Biochemist: The target is 5-formyltetrahydrofolate cyclo-ligase from Bifidobacterium: MRPPGRAPAGRTGDMNEQERIDTDKQDRRGRLLEARRRIDPARCLDAGRKLADLLAGQVLARIERSLGGQSLTVAAFASIRGEIAMDPSLDLLLGRGDQVLIPMLGTGTEVGWGRLQSRQDLDDMKRIPGWRPDEPDMPALPAQALGKADLILVPALAIDHAGIRLGRGGGWYDRALALRADRTPVVGICWPGEFVEAPLPHLDHDLPVDAVLTPEGFTPTAAGLSRRPGTDHNGDEQG

The starting nanobody, numbered sequentially rather than by an antibody scheme, is: DVQLQASGGGSVQAGGSLRLSCVASQNLEDFYVIGWYRQVPGSQRERVALILNEVIFFAGSVEGRFTISRDNAKNSIYLQMNNLKPEDSAVYYCRAHNGSSYWGQGTQVTVSS

Structure prediction before any mutation:
């Protein structure tokens, strides 16, 4: 049982559930981001290489058996300081002949994507000042482009075994993921210590991930096991 | 600059076998992705078999019939194609990728019924 720890500003004495969840999320984000600031960039790159190997062996191998020899469209992301480096995974996907969608954050609540088709497109990405990831140097595709993805990789500061993820707080991925095809698996990327045993705070509208990929392994979540991608047949089973 | 030279194509009857070879001008160990693609005129190239580090992928249509291997000492990539079917007829291209992609010039495989 957790006692009330802190009254809201103004000491109203009546803090609603959403305000408590938001405060807890903000506190967790602060601690996790501070821990990430201490991670050596060389460790981020080494972890990125391990992640790419697991992506190939644990994720892409399963998808290839389902989809035959066609090129994939993979929604992924550019990493920032303190994250597992994504460049090795992006280069692997492009080297396979896959297409990669990278977020273009826009302004306000906009969701857009840039399509990478080559290593050159990856090398030509624009640096964005601050803690924002690099973006493709091209006109943005609309949010609906995500509907074509065969796989979605998303960053997270923490993920629990139910599939709830804690993001950076802007809500961009919650808006983007609403437009995914129902069949498309969503895989969250985090450090091993960020895949947590205790349930994360969440609201009913938070979209879970189907699995977690870390440099140490690949683990389906409860949400992913419940969806059962690829069970669309004449039977009575539901994903 | 990396050169890839594919060979070993030809005409065979359905149920037959062919072995494709691809020789690279430098060490295969320098590449993260190596393998074989195929293309029928008017269609996009499709993946047939890849080696990604130590992980091997096959297109579902060739799994169990094709084998991919490499010989690092000879800088060569091989595709053993068994129990060939008419739908396997295509130009086969080898590929190597290390941040840049390099393609062989292709070798024709024709399988008659």
């Amino acid at each position: 049982m957790r006692p009330p720890g802190r009254a809201p500003a103004g000491r109203t004495g009546d803090m609603n559930e959403q305000e408590r969840i938001d405060t807890d999320k903000q506190d967790r984000r602060g601690r996790l981001l501070e821990a990430r600031r201490r991670i050596d960039p060389a460790r981020c790159l080494d972890a990125g290489r391990k992640l790419a190997d697991l992506l190939a062996g644990q994720v892409l191998a399963r998808i290839e058996r389902s989809l035959g020899g066609q090129s994939l469209t993979v929604a992924a992301f550019a990493s920032i300081r303190g994250e597992i480096a994504m460049d090795p995974s992006l280069d692997l996907l492009l080297g396979r002949g896959d297409q990669v969608l990278i977020p273009m954050l826009g302004t306000g609540t906009e969701v857009g994507w840039g399509r990478l088709q080559s290593r050159q497109d990856l090398d030509d990405m624009k640096r964005i000042p601050g803690w924002r990831p690099d973006e493709p140097d091209m006109p943005a595709l609309p949010a609906q482009a995500l509907g074509k993805a065969d796989l979605i990789l998303v960053p997270a500061l923490a993920i629990d075994h139910a599939g709830i993820r804690l993001g950076r707080g802007g809500g961009w991925y919650d808006r983007a993921l609403a437009l995914r095809a129902d069949r498309t698996p969503v895989v969250g990327i985090c450090w091993p210590g960020e895949f947590v045993e205790a349930p994360l705070p969440h609201l009913d509208h938070d979209l879970p991930v189907d699995a977690v990929l870390t440099p140490e392994g690949f683990t389906p979540t409860a949400a992913g096991l419940s969806r059962r991608p690829g069970t669309d047949h004449n039977g009575d089973e539901q994903g | 600059d990396v050169q890839l030279q594919a060979s070993g194509g030809g005409s065979v009857q359905a149920g037959g076998s062919l072995r494709l070879s691809c020789v690279a001008s430098q060490n295969l160990e320098d590449f993260y992705v190596i393998g074989w693609y195929r293309q029928v005129p008017g269609s996009q190239r499709e993946r047939v078999a890849l080696i990604l580090n130590e992980v091997i992928f096959f297109a579902g249509s060739v799994e169990g019939r094709f084998t991919i291997s490499r010989d690092n000492a000879k800088n060569s990539i091989y595709l053993q194609m068994n129990n060939l079917k008419p739908e396997d007829s295509a130009v086969y291209y080898c590929r190597a990728h290390n941040g840049s992609s390099y393609w062989g010039q292709g070798t024709q495989v024709t399988v008659s019924s």

Structural biologist: Every structure and every effect on binding here is computed, not measured.

Biochemist: Does changing the binder's Phe58 to Tyr, in CDR2, damage binding?

Structural biologist: The starting design has no reliable pose, so Phe58 has no known partners. Predicted binding suffers, and the variant also lacks a pose to explain why.

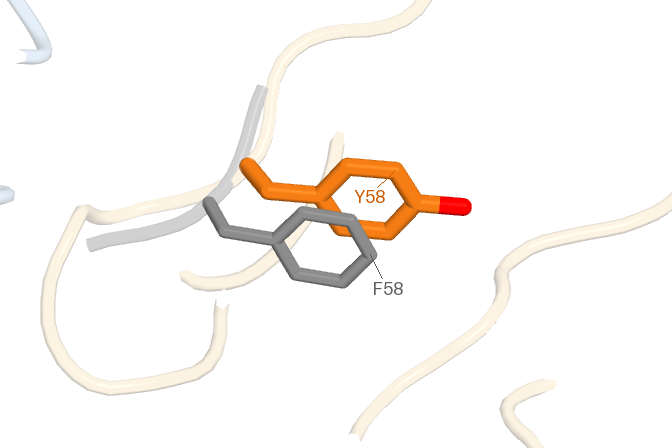
Phe58 to Tyr, with the old side chain gray and the new orange; target residues, blue in close-ups, are too distant to appear. Throughout, dashed lines are the polar contacts of just the one model drawn; the description keeps to bonds found in a majority of the models.

Biochemist: Will Tyr32 to Asp in CDR1, with Arg95 to Thr in CDR3, let the binder engage more strongly?

Structural biologist: No, less strongly, by the prediction. The pair makes the binder more negative, but its placement stays uncertain.

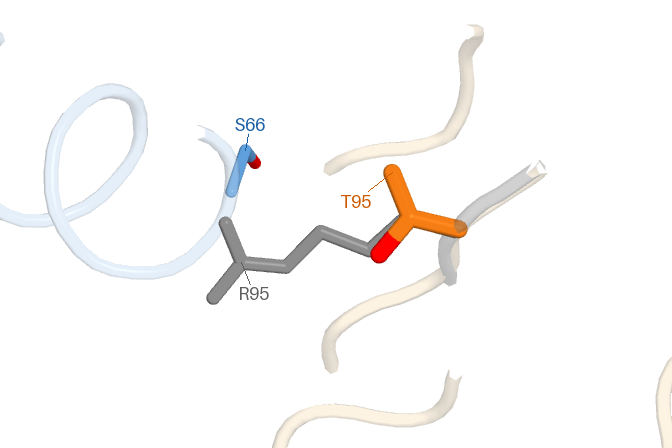
Arg95 to Thr near target Ser66, with the old binder laid onto the new pose.

Biochemist: So if I introduce Asn53 to Lys in CDR2, does binding go down?

Structural biologist: Yes, it is predicted to drop. Without a dependable pose, I can't say what the added positive charge meets.

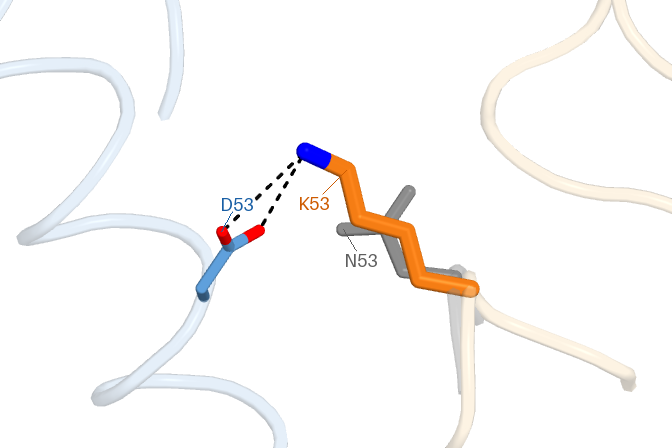
Asn53 to Lys beside target Asp53.

Biochemist: What happens with Val55 to Ala in CDR2, plus Arg95 to Tyr?

Structural biologist: Predicted binding deteriorates. Again, no trustworthy arrangement emerges to suggest a cause.

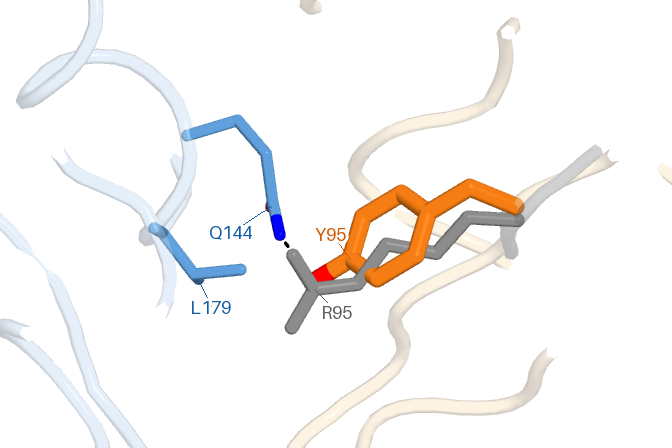
Arg95 to Tyr near target Gln144 and Leu179, with the old binder laid onto the new pose.

Biochemist: Does Leu50 to Phe in CDR2, with Arg95 to Lys, strengthen or weaken the complex?

Structural biologist: It weakens the modelled complex. One mutation adds bulk and the other preserves charge, but their contacts remain unresolved.

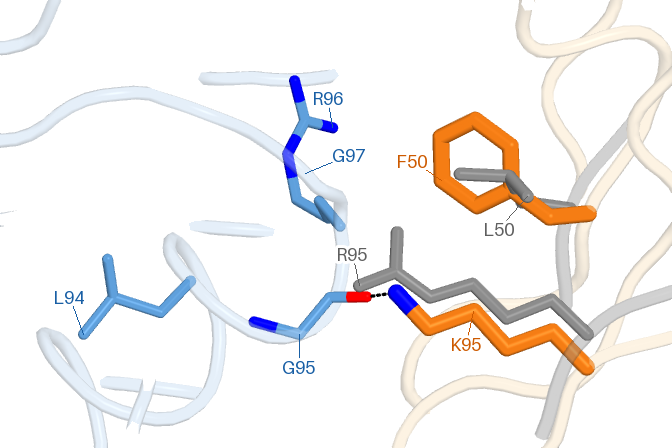
Arg95 to Lys and Leu50 to Phe, with target Leu94, Gly95, Arg96 and Gly97.

Biochemist: I need a binder at least as good as the running best. Does Leu52 to Gln with Ala59 to Val, both in CDR2, clear that bar?

Structural biologist: No, its predicted binding falls short, still without a settled pose. The starting design remains the running best.

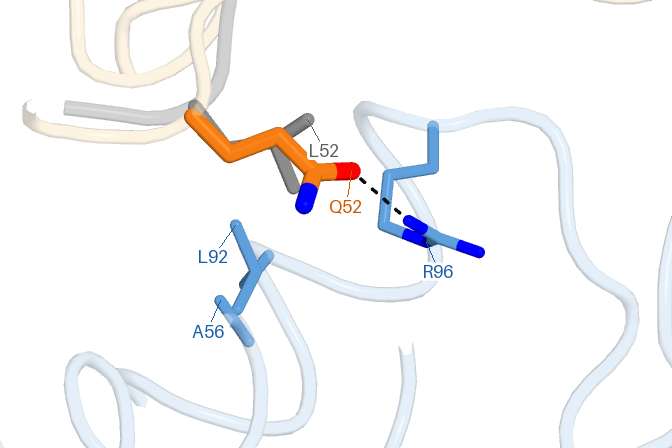
Leu52 to Gln, with target Ala56, Leu92 and Arg96.

Biochemist: Does Tyr32 to Leu, with His97 to Tyr in CDR3, damage binding? Neither old residue has established contacts.

Structural biologist: It doesn't; predicted binding improves greatly, and both mutations enter the running best. A credible pose appears. Leu32 packs against the target's helical Asp91 and Leu92, while Tyr97 hydrogen-bonds to Asp91 and rests on target Gly95. Leucine plausibly suits its nonpolar neighbor, and tyrosine offers a hydroxyl to the carboxylate and a flat ring to the exposed backbone. I can't divide the credit between them.

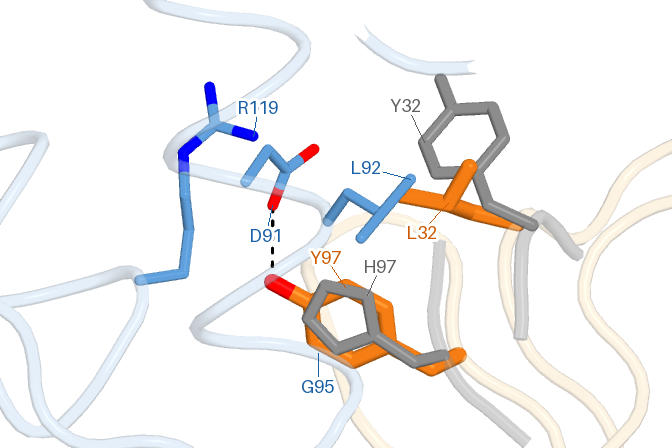
His97 to Tyr and Tyr32 to Leu, with target Asp91, Leu92, Gly95 and Arg119.

Biochemist: Binder Ala59 now grazes the target's loop at Gly68 and Gly69. Will Ala59 to Val alone give stronger engagement?

Structural biologist: No, about as strong in the prediction, so alanine stays. Valine only brushes Gly68, probably too peripheral for its extra carbons to matter.

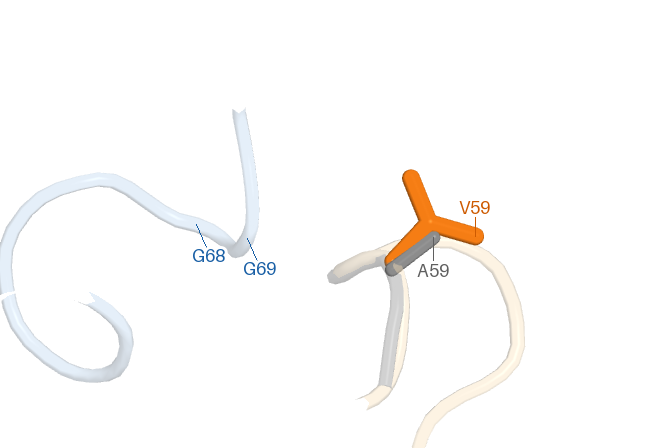
Ala59 to Val, with target Gly68 and Gly69.

Biochemist: If I introduce Asn53 to Gly and Phe58 to Tyr, does binding go down? Asn53 hydrogen-bonds to target Asp53, and Phe58 skims target Gly69.

Structural biologist: No, predicted binding goes up, and both are carried forward. Gly53 makes no lasting contact, and Tyr58 still only skims Gly69, so contacts don't explain the gain. Glycine might let CDR2 bend more comfortably, but neither mutation is isolated in this background.

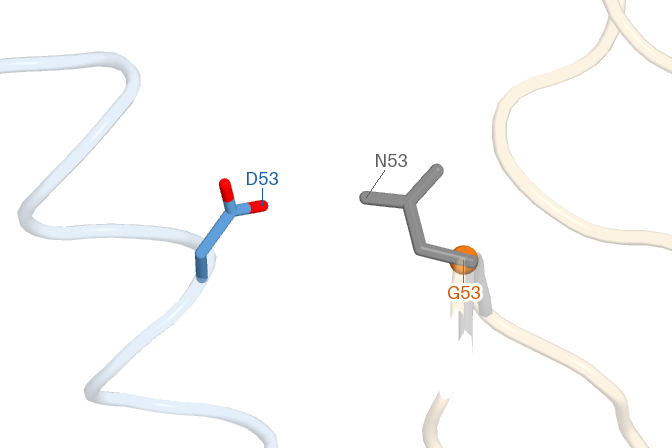
Asn53 to Gly beside target Asp53.

Biochemist: What happens with Leu50 to Ile and Tyr97 to His? Leu50 leans on target Arg96; Tyr97 hydrogen-bonds to target Asp91 and packs against it and Gly95.

Structural biologist: Predicted binding deteriorates sharply, and the pose becomes unreliable. Histidine may be too short to reach Asp91, while isoleucine's branching may fit poorly against Arg96. Either could be responsible.

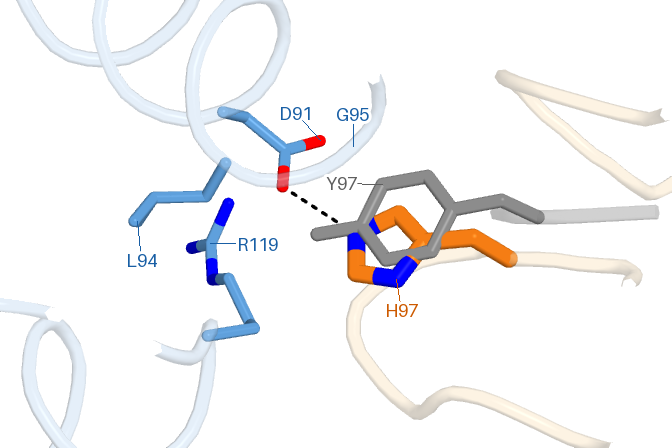
Tyr97 to His, with target Asp91, Leu94, Gly95 and Arg119.

Biochemist: Does Phe57 to Leu, with Tyr97 to Arg, strengthen or weaken the complex? Besides Tyr97's hold on Asp91 and Gly95, this involves CDR2's Phe57, which covers target Ala56, Leu60, Ala61 and Glu64.

Structural biologist: It greatly weakens the modelled complex, leaving no dependable pose. Arginine could in principle pair with Asp91, but the variant gives up two rings that probably provide broad, rigid packing surfaces. Their separate contributions are unknown.

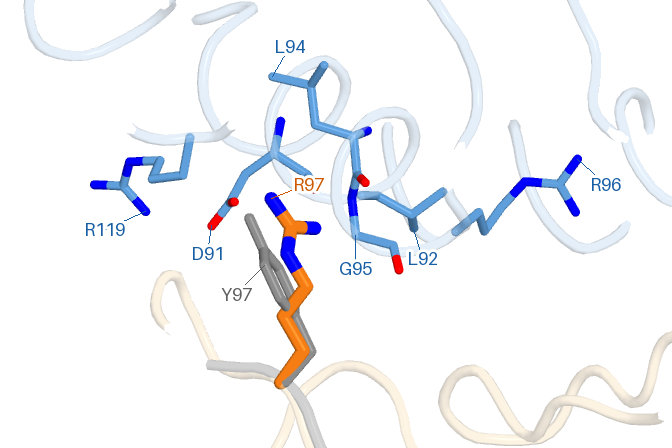
Tyr97 to Arg, with the variant laid onto the earlier pose beside target Asp91, Leu92, Leu94, Gly95, Arg96 and Arg119.

Biochemist: Does Leu50 to Val alone, at the contact with target Arg96, at least match the running best?

Structural biologist: No, predicted binding falls far short. Val50 has no stable target contact, and the binder's framework Arg47 loses its hydrogen bond to the backbone of target Gln70. Leucine's length and shape seem needed to lie against the arginine.

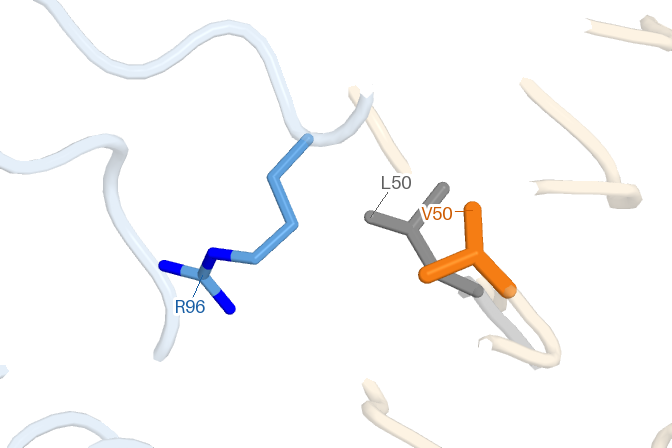
Leu50 to Val beside target Arg96.

Biochemist: Does Leu52 to Val damage binding? Leu52 packs against target Leu92 and Arg96.

Structural biologist: It doesn't; predicted binding improves greatly, giving a new running best. Val52 keeps both partners, so the contacts alone don't explain it. Perhaps a compact side chain lets the surfaces settle together without crowding.

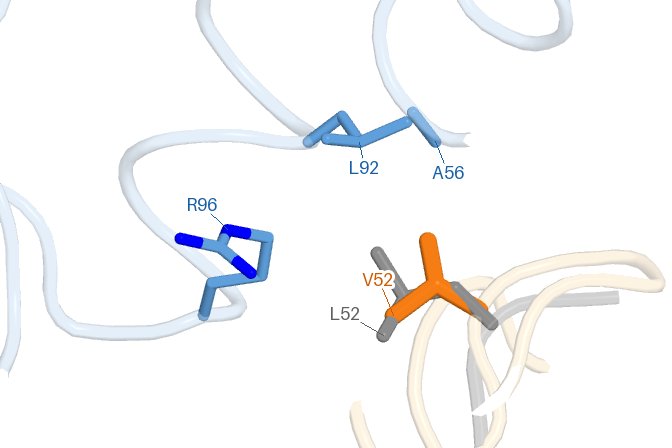
Leu52 to Val, with target Ala56, Leu92 and Arg96.

Biochemist: Will Val55 to Ile with Arg95 to Tyr give stronger engagement? Val55 sits on target Ala56 and Gly57, and binder Arg95 hydrogen-bonds to the backbone of target Gly95.

Structural biologist: No, much weaker in the prediction, although both replacements keep those contacts. Binder Arg47 gains a salt bridge with target Asp98, while binder Gly60 loses its backbone-to-backbone hydrogen bond with target Gly68. That suggests the bulkier residues shift the binder, though I can't single out either.

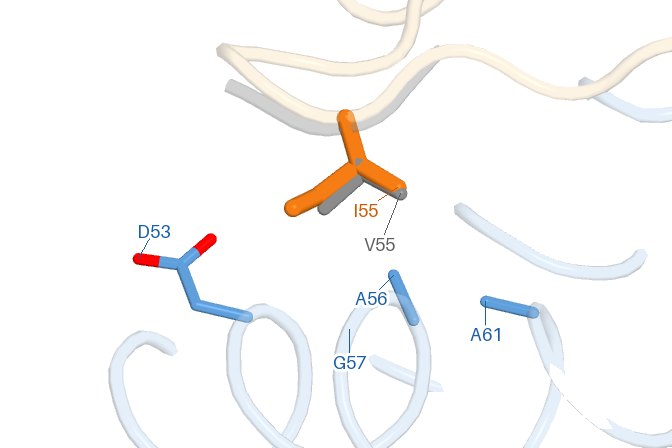
Val55 to Ile, with target Asp53, Ala56, Gly57 and Ala61.

Biochemist: If I introduce Leu28 to Ile and Ile34 to Leu, does binding go down? Neither CDR1 residue consistently touches the target.

Structural biologist: No, predicted binding holds steady, and the running best is unchanged. The replacements also stay off the target. Arg47's bond to target Gln70 disappears here too, so that bond alone probably isn't decisive.

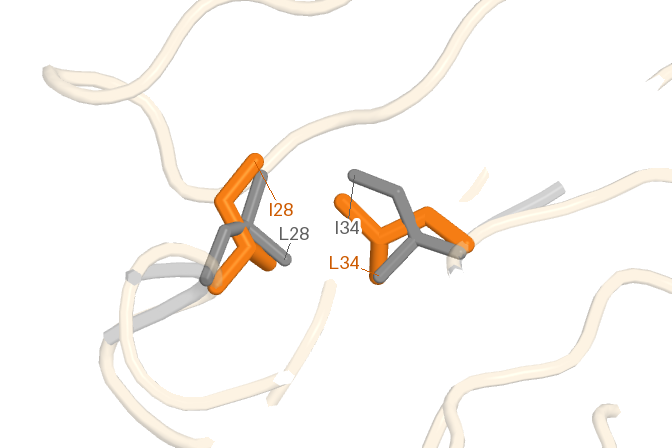
Leu28 to Ile and Ile34 to Leu, with no target residue near enough to draw.

Biochemist: What happens with Asn98 to Arg, at a CDR3 position without a regular target partner?

Structural biologist: Predicted binding stays about level, so asparagine remains. Arginine finds no steady partner either, and probably faces solvent.

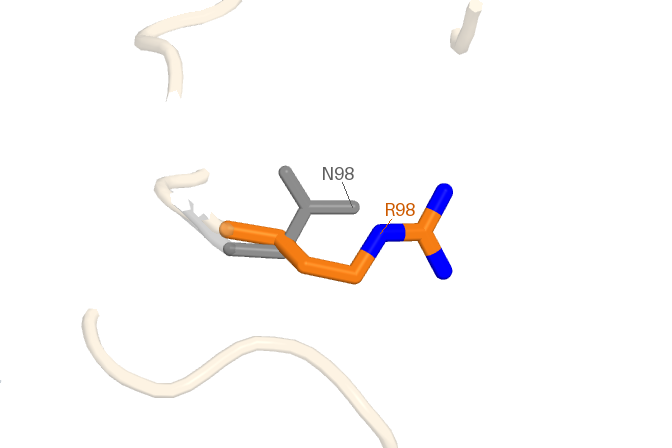
Asn98 to Arg, with no target residue near enough to draw.

Biochemist: Which design comes out best overall?

Structural biologist: The one carrying Tyr32 to Leu, Leu52 to Val, Asn53 to Gly, Phe58 to Tyr and His97 to Tyr. It has a confident modelled interface and far better predicted binding than the start: DVQLQASGGGSVQAGGSLRLSCVASQNLEDFLVIGWYRQVPGSQRERVALIVGEVIFYAGSVEGRFTISRDNAKNSIYLQMNNLKPEDSAVYYCRAYNGSSYWGQGTQVTVSS

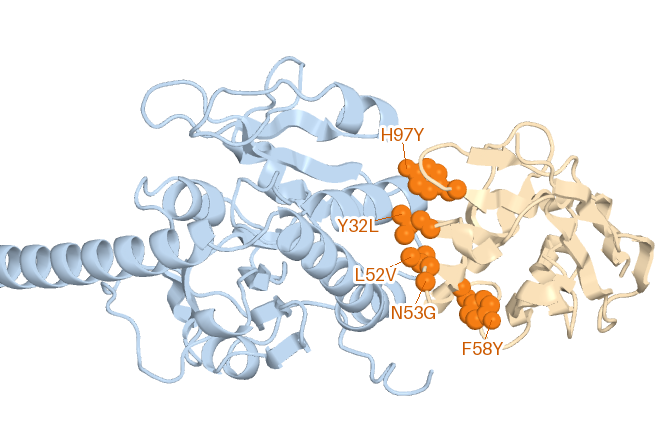
The final complex, target pale blue and binder pale orange, with side chains that differ from the start as orange spheres.

Biochemist: What does this target want from a binder?

Structural biologist: The predictions favor closely fitted packing on two helical patches. At the target's Asp91, Leu92, Gly95 and Arg96, they favor nonpolar Leu32 and Val33, long Leu50 and compact Val52, with Tyr97 hydrogen-bonding to Asp91 and binder Arg95 to the Gly95 backbone. On the target's stretch from Ala56 to Glu64, they favor small Val55 and aromatic Phe57.

The framework contributes too. Binder Gly60 bonds to the backbone of target Gly68. Binder Arg47 forms a salt bridge with target Glu64 and hydrogen-bonds to the Gly69 and Gln70 backbone, despite lying near the target's like-charged Arg96.

The clearest predicted mistake is shortening Leu50. Replacing Tyr97 or Phe57, or changing Val55 and Arg95, also looks risky, though that evidence comes from paired mutations. The substitutions at binder positions 28, 34, 59 and 98 offer no predicted gain.